Student: How does a small helical protein grip a surface that mixes charged side chains, histidines and a few nonpolar groups, spread over helices and loops? The target is a DUF488 family protein from Actinomycetes, and the design is a 91-residue minibinder.

Target sequence: MDLRRKRAYDTADPSDGFRVLVDRLWPRGVSKERAAIDLWAKDTAPTPELRHDWHAAPDSEWGVYADRYRAQLAGESGPALRELTDALRQHPIVTLVYAAHDPEHNHAVVLEEALRALL

Starting binder: GKLQRDLRELFSQLADLFESLGVNIALIARYQAQLAAVPPGSAESIDLRNSIRKLSDEFVELVILIIEIIEKIIDTIRRIANGEDTDDDNN

Backbone model:
Amino acid sequence: MDLRRKRAYDTADPSDGFRVLVDRLWPRGVSKERAAIDLWAKDTAPTPELRHDWHAAPDSEWGVYADRYRAQLAGESGPALRELTDALRQHPIVTLVYAAHDPEHNHAVVLEEALRALL
Amino acid sequence: GKLQRDLRELFSQLADLFESLGVNIALIARYQAQLAAVPPGSAESIDLRNSIRKLSDEFVELVILIIEIIEKIIDTIRRIANGEDTDDDNN
């Protein structure tokens, strides 16, 4: 399986394969047609409290919040993560779609790590 | 039909937005209380003010999103009332 990440605001392309939105909230200003989302996996996204704390924090603390998200995925979001991995196994190419502007410091990086460990 | 499914999804998105708004408001209040307890001009004071600013900006974004979803809900209701929910897409 080829697992990728792409911003929701970047153009969807057939080469993206199965497109999974991994945010809890729909990206502002992106139509369903433009987003071309095949699955909305919002139950694996950070909880509202984690999302807001993470957004408010300095980027230098990114690792602290990434660890909290790993703990969420191992705990309360474990069932949702397993369901997501089961849905993904049948697709040779999967793109995790996210709204955050920083491509290297966002929750989809952590989610990709967790998915790779299970696939 | 499709419009009724769209309407249910829009209400689900609205519920998610209100939950996020409630958490945002609670965090702003908590950080404001922490700010009142630290020395003015300290590094901690500066960090807390920056966090409150980011959350306040997000508050405005959430309100805008809520308004946009409500407008879509109203439009979808009008379309259903006008008999526009006639497609038989396989679901």
């Amino acid at each position: 399986m080829d697992l990728r990440r792409k911003r929701a605001y970047d153009t969807a392309d057939p080469s993206d394969g199965f497109r999974v939105l991994v945010d809890r909230l729909w990206p502002r200003g992106v139509s369903k047609e433009r987003a071309a989302i095949d699955l909305w996996a919002k139950d694996t996204a950070p909880t509202p409290e984690l999302r807001h704390d993470w957004h408010a924090a300095p980027d230098s603390e990114w690792g602290v919040y990434a660890d909290r998200y790993r703990a969420q995925l191992a705990g309360e979001s474990g069932p949702a993560l397993r369901e997501l991995t089961d849905a993904l196994r049948q697709h040779p190419i999967v793109t995790l779609v996210y709204a955050a502007h920083d491509p290297e410091h966002n929750h989809a990086v952590v989610l990709e790590e967790a998915l790779r460990a299970l696939l | 039909g499709k419009l009724q499914r769209d309407l249910r999804e829009l209400f689900s998105q609205l519920a998610d937005l209100f939950e996020s708004l409630g958490v945002n408001i609670a965090l702003i209040a908590r950080y404001q209380a922490q700010l009142a307890a630290v020395p003015p001009g300290s590094a901690e004071s500066i960090d807390l003010r920056n966090s409150i600013r980011k959350l306040s900006d997000e508050f405005v974004e959430l309100v805008i999103l809520i308004i946009e979803i409500i407008e879509k809900i109203i439009d979808t209701i009008r379309r259903i009332a006008n008999g526009e929910d006639t497609d038989d897409d396989n679901n």

Tutor: Polar groups give up water when they enter an interface, so a binder has to offer them suitable partners while also fitting the surface. This one faces the target with helices 1 and 2. All structures and binding outcomes here are predictions from modeled complexes, not measurements.

Student: Taking the starting design as the current lead, is Q13W a help, a hindrance or neither?

Tutor: A large hindrance, by prediction. Q13, on binder helix 1, rests against target W40. With tryptophan there, the binder has no reliable modeled placement. The double ring may be too bulky, though there are no dependable new contacts to confirm that.

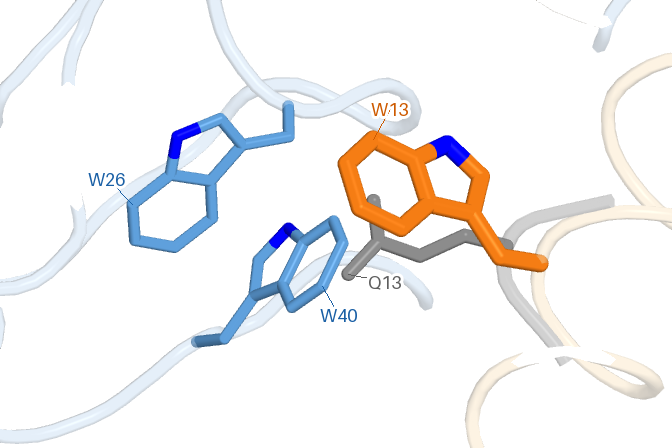
Binder substitution Q13W with target W26 and W40, showing the old side chain in gray, the new one in orange and target residues in blue. Throughout, dashed lines are the polar contacts of just the one model drawn; the description keeps to bonds found in a majority of the models.

Student: If we swap in D16N and E58F together, does the binder hold on any differently?

Tutor: Yes, its predicted hold is far weaker. D16 on helix 1 forms a salt bridge with target K42. E58 on helix 2 pairs with target R51, hydrogen-bonds to H52 and lies against H52 and H55. With both charges gone, no convincing complex emerges, and this step cannot divide the blame.

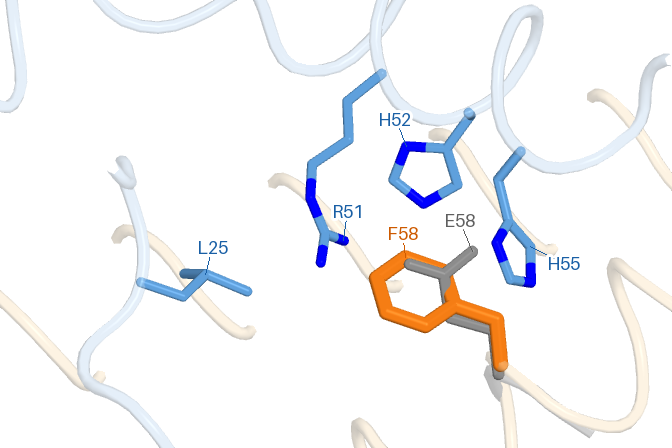
Binder substitution E58F with target L25, R51, H52 and H55.

Student: Does L55F weaken or strengthen the grip?

Tutor: It greatly weakens the predicted grip. L55 on helix 2 fits against target H52 and A56, whereas the variant's docking is uncertain. A rigid aromatic ring probably fits this space less well than leucine.

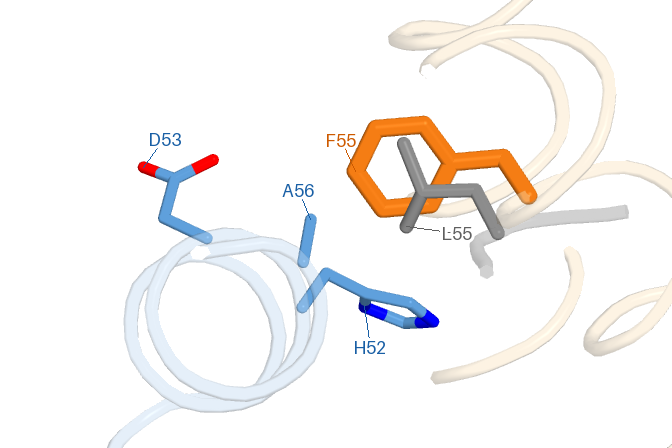
Binder substitution L55F with target H52, D53 and A56.

Student: Does K54Y strengthen or weaken the complex?

Tutor: It weakens the modeled complex severely. K54 on helix 2 runs along target H55 and A56 and hydrogen-bonds to the backbone of A57. Tyrosine yields no trustworthy arrangement, perhaps because it cannot mimic a flexible chain with a hydrogen-bond donor at its tip.

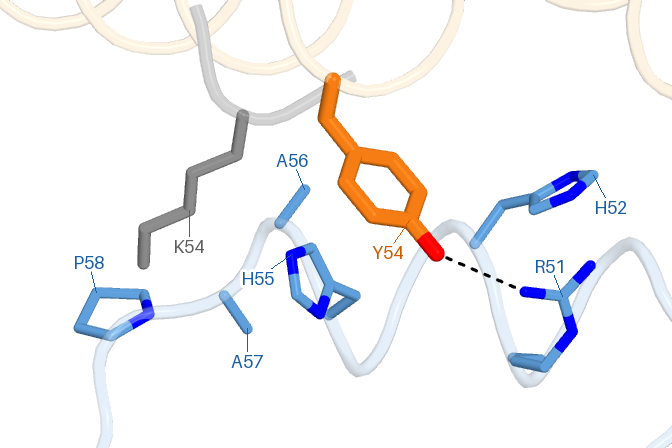
Binder substitution K54Y with target H55, A56, A57 and their neighbors.

Student: Do E9Q and S20V together help or hurt?

Tutor: They are predicted to hurt badly. On helix 1, E9 pairs with target K32, and S20 has a backbone hydrogen bond with target H52. The variant cannot be placed with confidence. The lost charge, the branched valine or both could be responsible.

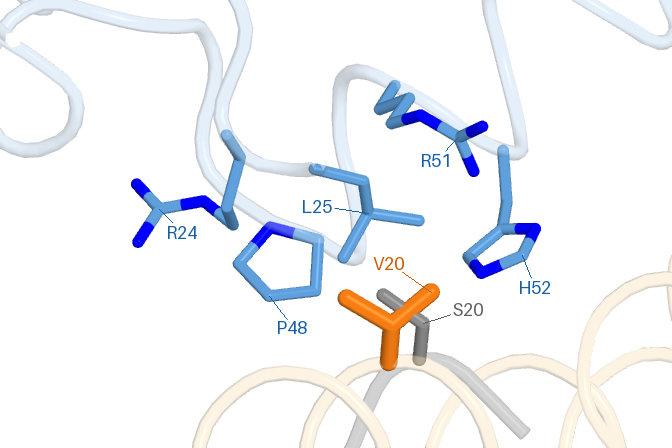
Binder substitution S20V with target R24, L25, P48, R51 and H52.

Student: Judge E68K: does binding drop?

Tutor: Yes, predicted binding drops. E68 on helix 2 forms a salt bridge with target R28, and lysine puts a positive charge beside that arginine instead. Binder N24 gains contact with target H52, but that apparently cannot offset trading attraction for repulsion.

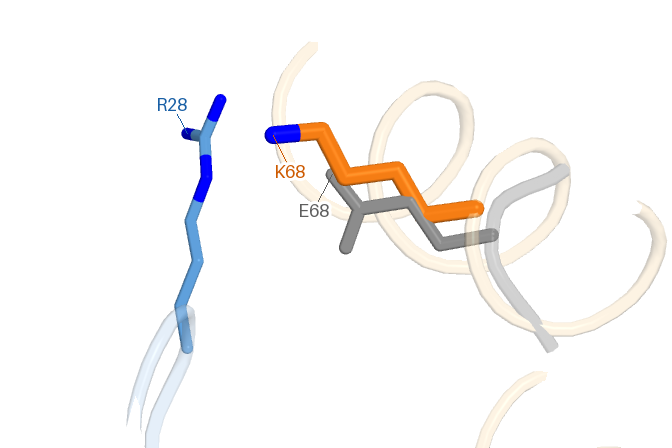
Binder substitution E68K with target R28.

Student: What is your verdict on Y31N?

Tutor: A major hindrance in the model. Y31 on helix 1 hydrogen-bonds to target D53, and with asparagine the binder finds no well-defined position. Asparagine can make hydrogen bonds too, so the loss of tyrosine's reach or bulk may be what matters.

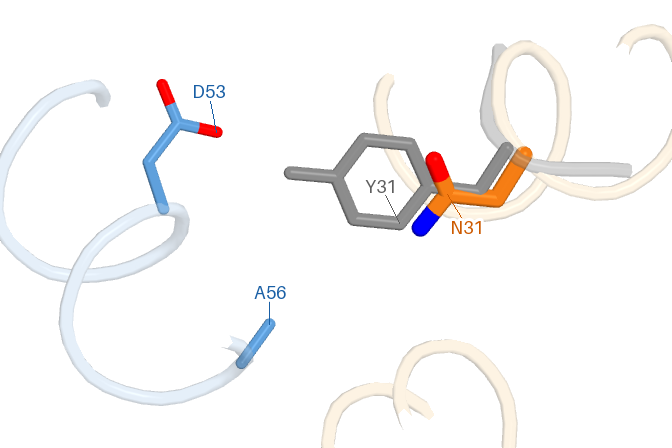
Binder substitution Y31N with target D53 and A56.

Student: With N24R, does the binder hold on any differently?

Tutor: Yes, it is expected to lose much of its hold. Binder N24 on helix 1 only grazes target H52, yet arginine leaves the docking unresolved. That faint contact does not explain the result, although a long cation could be unwelcome near target R51.

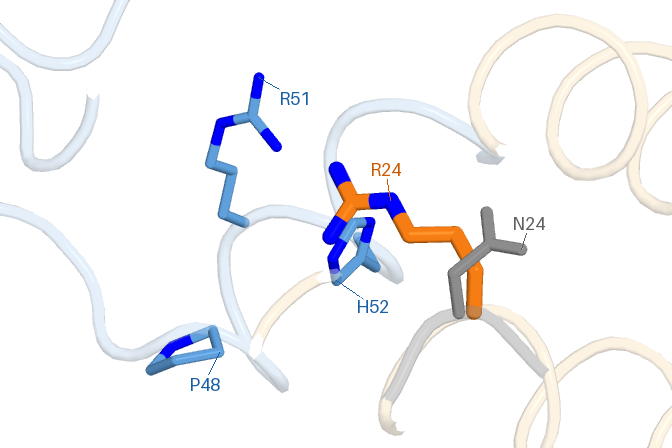
Binder substitution N24R, laid onto the earlier design's pose, with target P48, R51 and H52.

Student: Does Y31F with E61D loosen or tighten the grip?

Tutor: It loosens the predicted grip. Phenylalanine lacks the hydroxyl that bonds to target D53 and keeps no lasting target contact. Position 61 on helix 2 just brushes target R28 with either acid, and binder N24 gains contact with target H52. The missing hydroxyl is a plausible cause, but the pair does not isolate it.

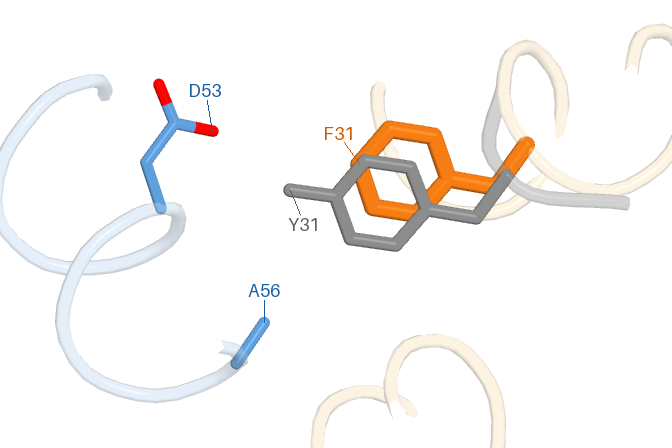
Binder substitution Y31F with target D53 and A56.

Student: Is the complex stronger or weaker with R30K and K54L?

Tutor: Far weaker, as modeled. R30 on helix 1 pairs with target D53, while binder K54 reaches target H55, A56 and A57. The variant has no credible bound arrangement. R30K keeps its charge and K54L loses a hydrogen-bond donor, which makes position 54 suspect, as with K54Y, without proving it.

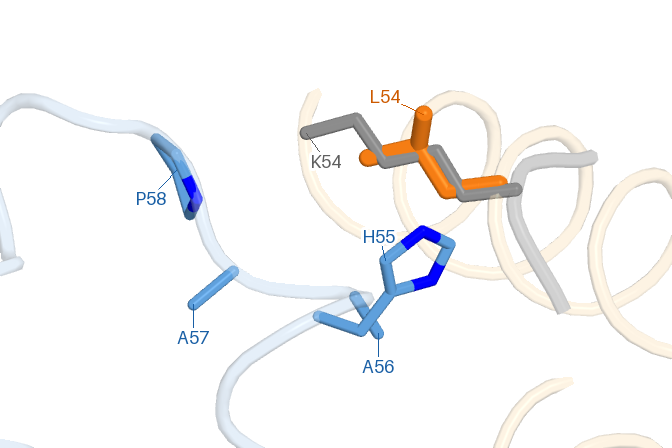
Binder substitution K54L with target H55, A56, A57 and P58.

Student: Does E19V help or hurt?

Tutor: Neither, by prediction. Glutamate and valine at this helix 1 position both lean on target P48, suggesting that this contact needs no charge. The starting design remains the current lead.

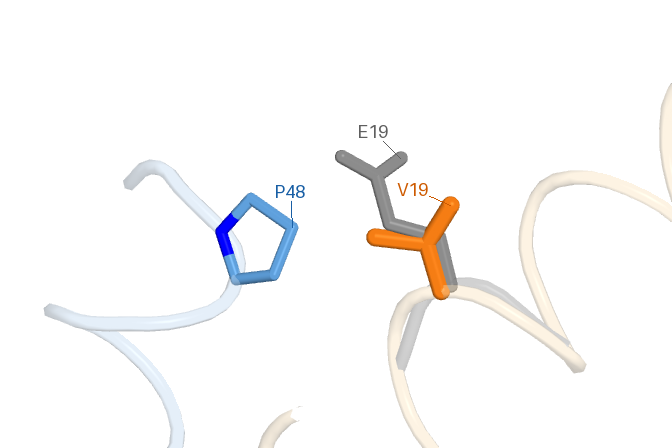
Binder substitution E19V with target P48.

Student: Judge I64L: does binding fall?

Tutor: No, predicted binding climbs. I64 on helix 2 scarcely reaches target R28, whereas leucine settles against it. Binder K54 adds a backbone hydrogen bond with target H55, and binder E68 bonds to the backbone of target G29, although binder E9 loses its salt bridge to K32. Moving the branch point outward probably lets the side chain meet arginine's hydrocarbon stretch. I64L joins the current lead.

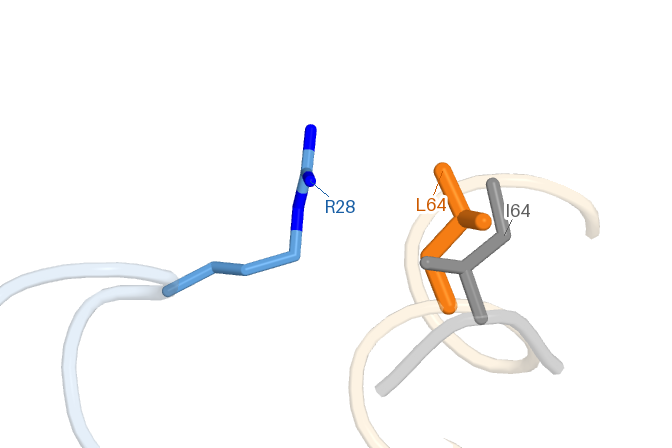
Binder substitution I64L with target R28.

Student: On that lead, is L55Q a help or a hindrance?

Tutor: A predicted hindrance. Glutamine still touches target A56 but replaces leucine's packing against target H52 with a hydrogen bond to its backbone. Binder Y31 loses its bond to target D53, and binder S51 loses both its bond and its packing with A56. The new polar contact seems a poor exchange for a nonpolar fit.

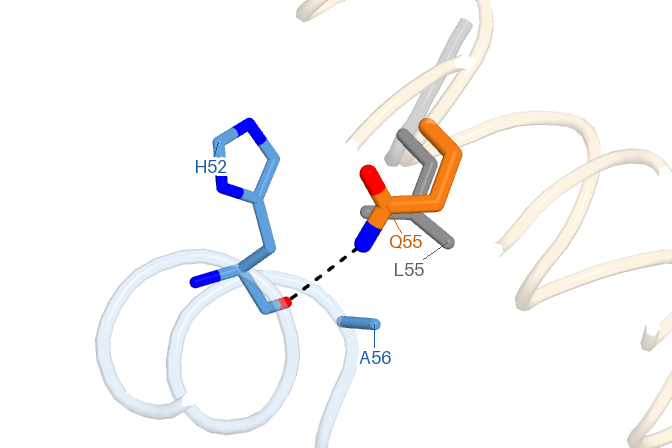
Binder substitution L55Q with target H52 and A56.

Student: If we swap in L55I instead, does the hold change?

Tutor: Yes, the computed hold weakens. Isoleucine keeps target A56 but loses H52, while binder Y31 trades its bond to target D53 for contact with A56. Since phenylalanine and glutamine also fare worse, leucine's shape appears to matter as well as its nonpolar character.

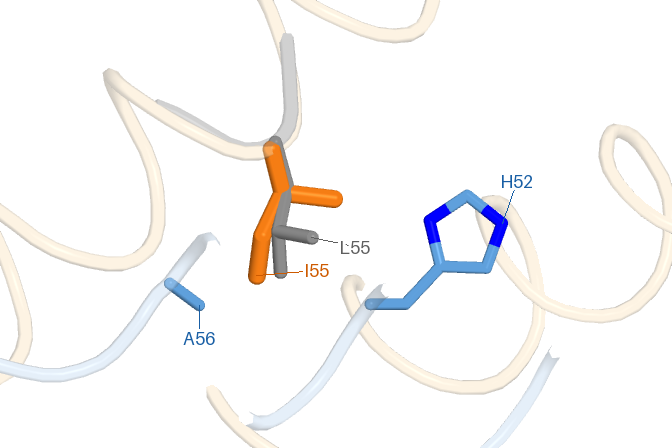
Binder substitution L55I with target H52 and A56.

Student: Does E68Y weaken or strengthen the grip?

Tutor: It sharply weakens the modeled grip. In the current lead, E68 bonds to the backbone of target G29. Tyrosine makes no persistent contact, and binder D6 also loses its salt bridge with target K32. Together with E68K, this suggests that an acid suits this target loop.

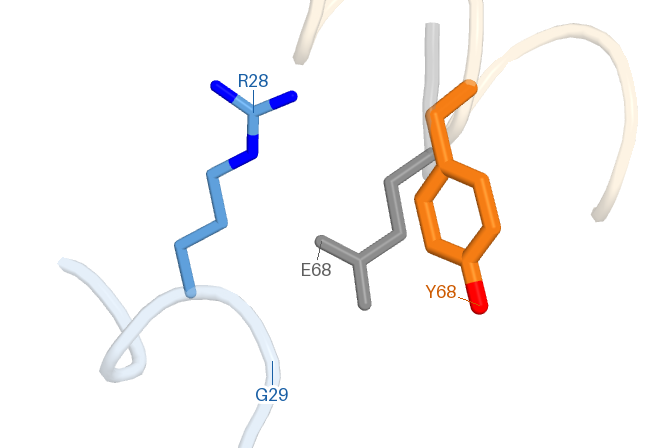
Binder substitution E68Y with target R28 and G29.

Student: Does E58F by itself strengthen or weaken the complex?

Tutor: It strengthens the predicted complex. Glutamate's salt bridge to target R51 and hydrogen bond to H52 give way to a ring lying against R51, H52 and H55. Binder N24 gains a hydrogen bond to H52, while binder Y31 loses its bond to target D53. Arginine and histidine have flat faces that suit aromatic rings, which may explain the gain.

This points to D16N as the trouble in the earlier pair, though that variant also lacks I64L. The current lead now carries I64L and E58F.

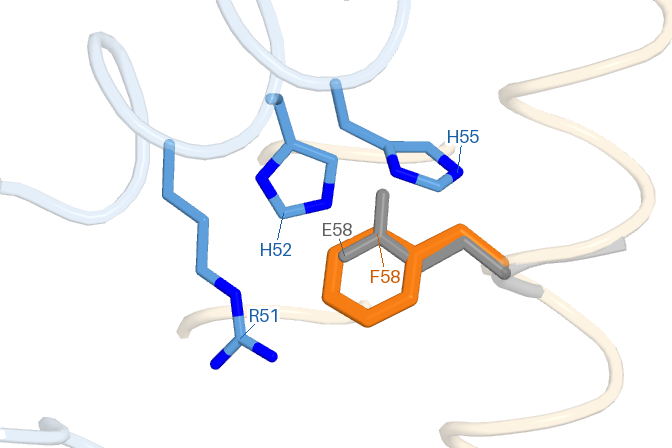
Binder substitution E58F with target R51, H52 and H55.

Student: Does D6G help or hurt?

Tutor: Neither, in the prediction. D6, early in helix 1, pairs with target K32, and glycine has no stable target contact. Exposed salt bridges often contribute little because water competes for both partners, as may happen here. The current lead keeps D6.

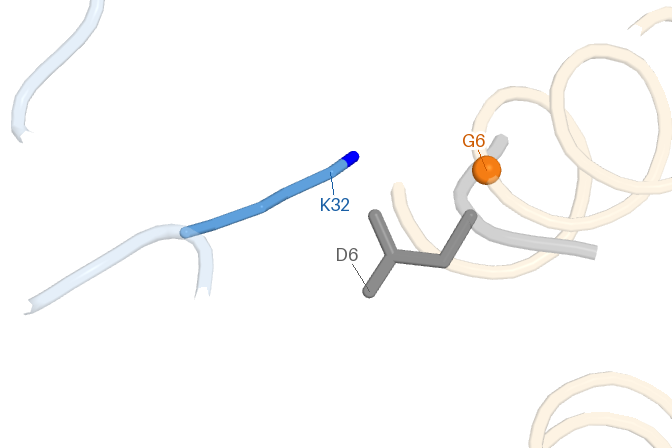
Binder substitution D6G with target K32.

Student: Judge S12E: does binding drop?

Tutor: No, predicted binding holds steady. S12 on helix 1 hydrogen-bonds to target K42 in the starting design but only skims it in the current lead. Glutamate establishes no lasting contact, so a nearby opposite charge does not guarantee a salt bridge. S12 stays.

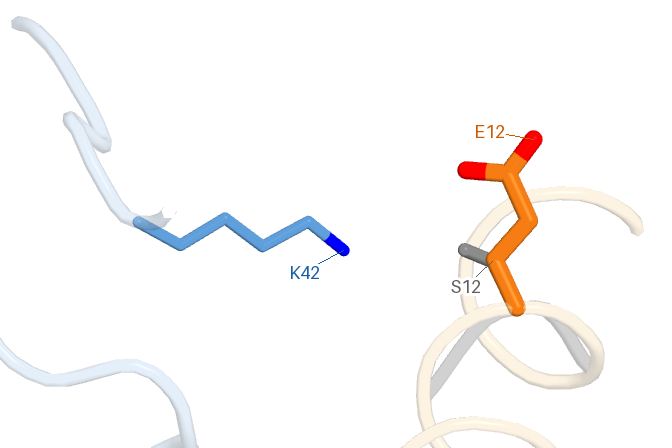
Binder substitution S12E with target K42.

Student: What is your verdict on L17A with S20D?

Tutor: A help, by prediction. Both sit on helix 1. Alanine gives up most of leucine's contact with target L25. Where serine has a backbone hydrogen bond with target H52, aspartate forms salt bridges with target R24 and R51 and nestles against L25, P48 and H52.

Binder D16 gains packing with target R24, and binder L65 with target L25. Meanwhile, binder N24 loses its hydrogen bond to H52, and binder E61 its packing with target R28. An acid between two arginines is an appealing explanation, but this step cannot credit either substitution alone. Both enter the current lead.

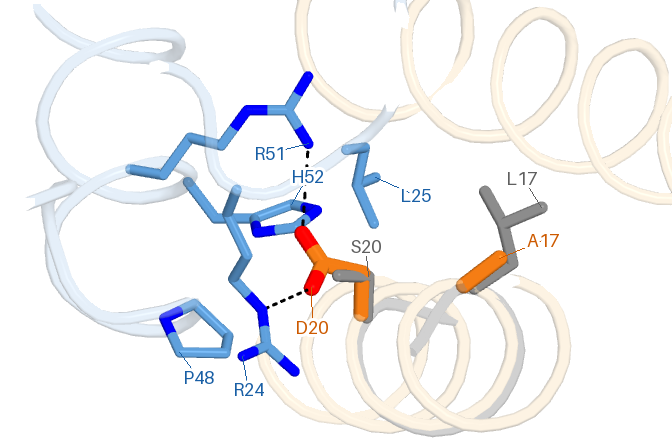
Binder substitutions S20D and L17A with target R24, L25, P48, R51 and H52.

Student: Which design is best overall?

Tutor: The one carrying L17A, S20D, E58F and I64L. It is predicted to bind far better than the start, and its interface is modeled with confidence.

Final binder: GKLQRDLRELFSQLADAFEDLGVNIALIARYQAQLAAVPPGSAESIDLRNSIRKLSDFFVELVLLIIEIIEKIIDTIRRIANGEDTDDDNN

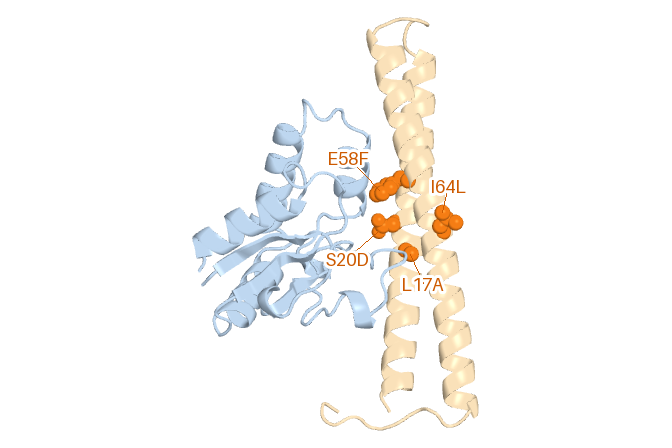
The whole final complex, with the target in pale blue, the binder in pale orange and side chains that differ from the start as orange spheres.

Student: What does this target want from a binder?

Tutor: On helix 1, the predictions favor acids facing the target's basic residues. Binder D16 pairs with target R24 and K42, and binder D20, introduced alongside A17, pairs with target R24 and R51. Glutamine at binder position 13 is preferred to tryptophan against target W40.

On helix 2, they favor closely fitted shapes: an aromatic ring at 58 against target R51, H52 and H55, leucine at 55 against target H52 and A56, and leucine at 64 against target R28. Lysine at 54 and glutamate at 68 flank these, bonding to the target backbone at A57 and G29, respectively.

Binder positions 6, 12 and 19 tolerate the substitutions tried. Y31 is best retained, although its hydrogen bond is absent from the final interface. The predictions argue against the aromatic replacements at 13, 54, 55 and 68, against positive side chains at 24 and 68, and against even a modest change of shape at 55.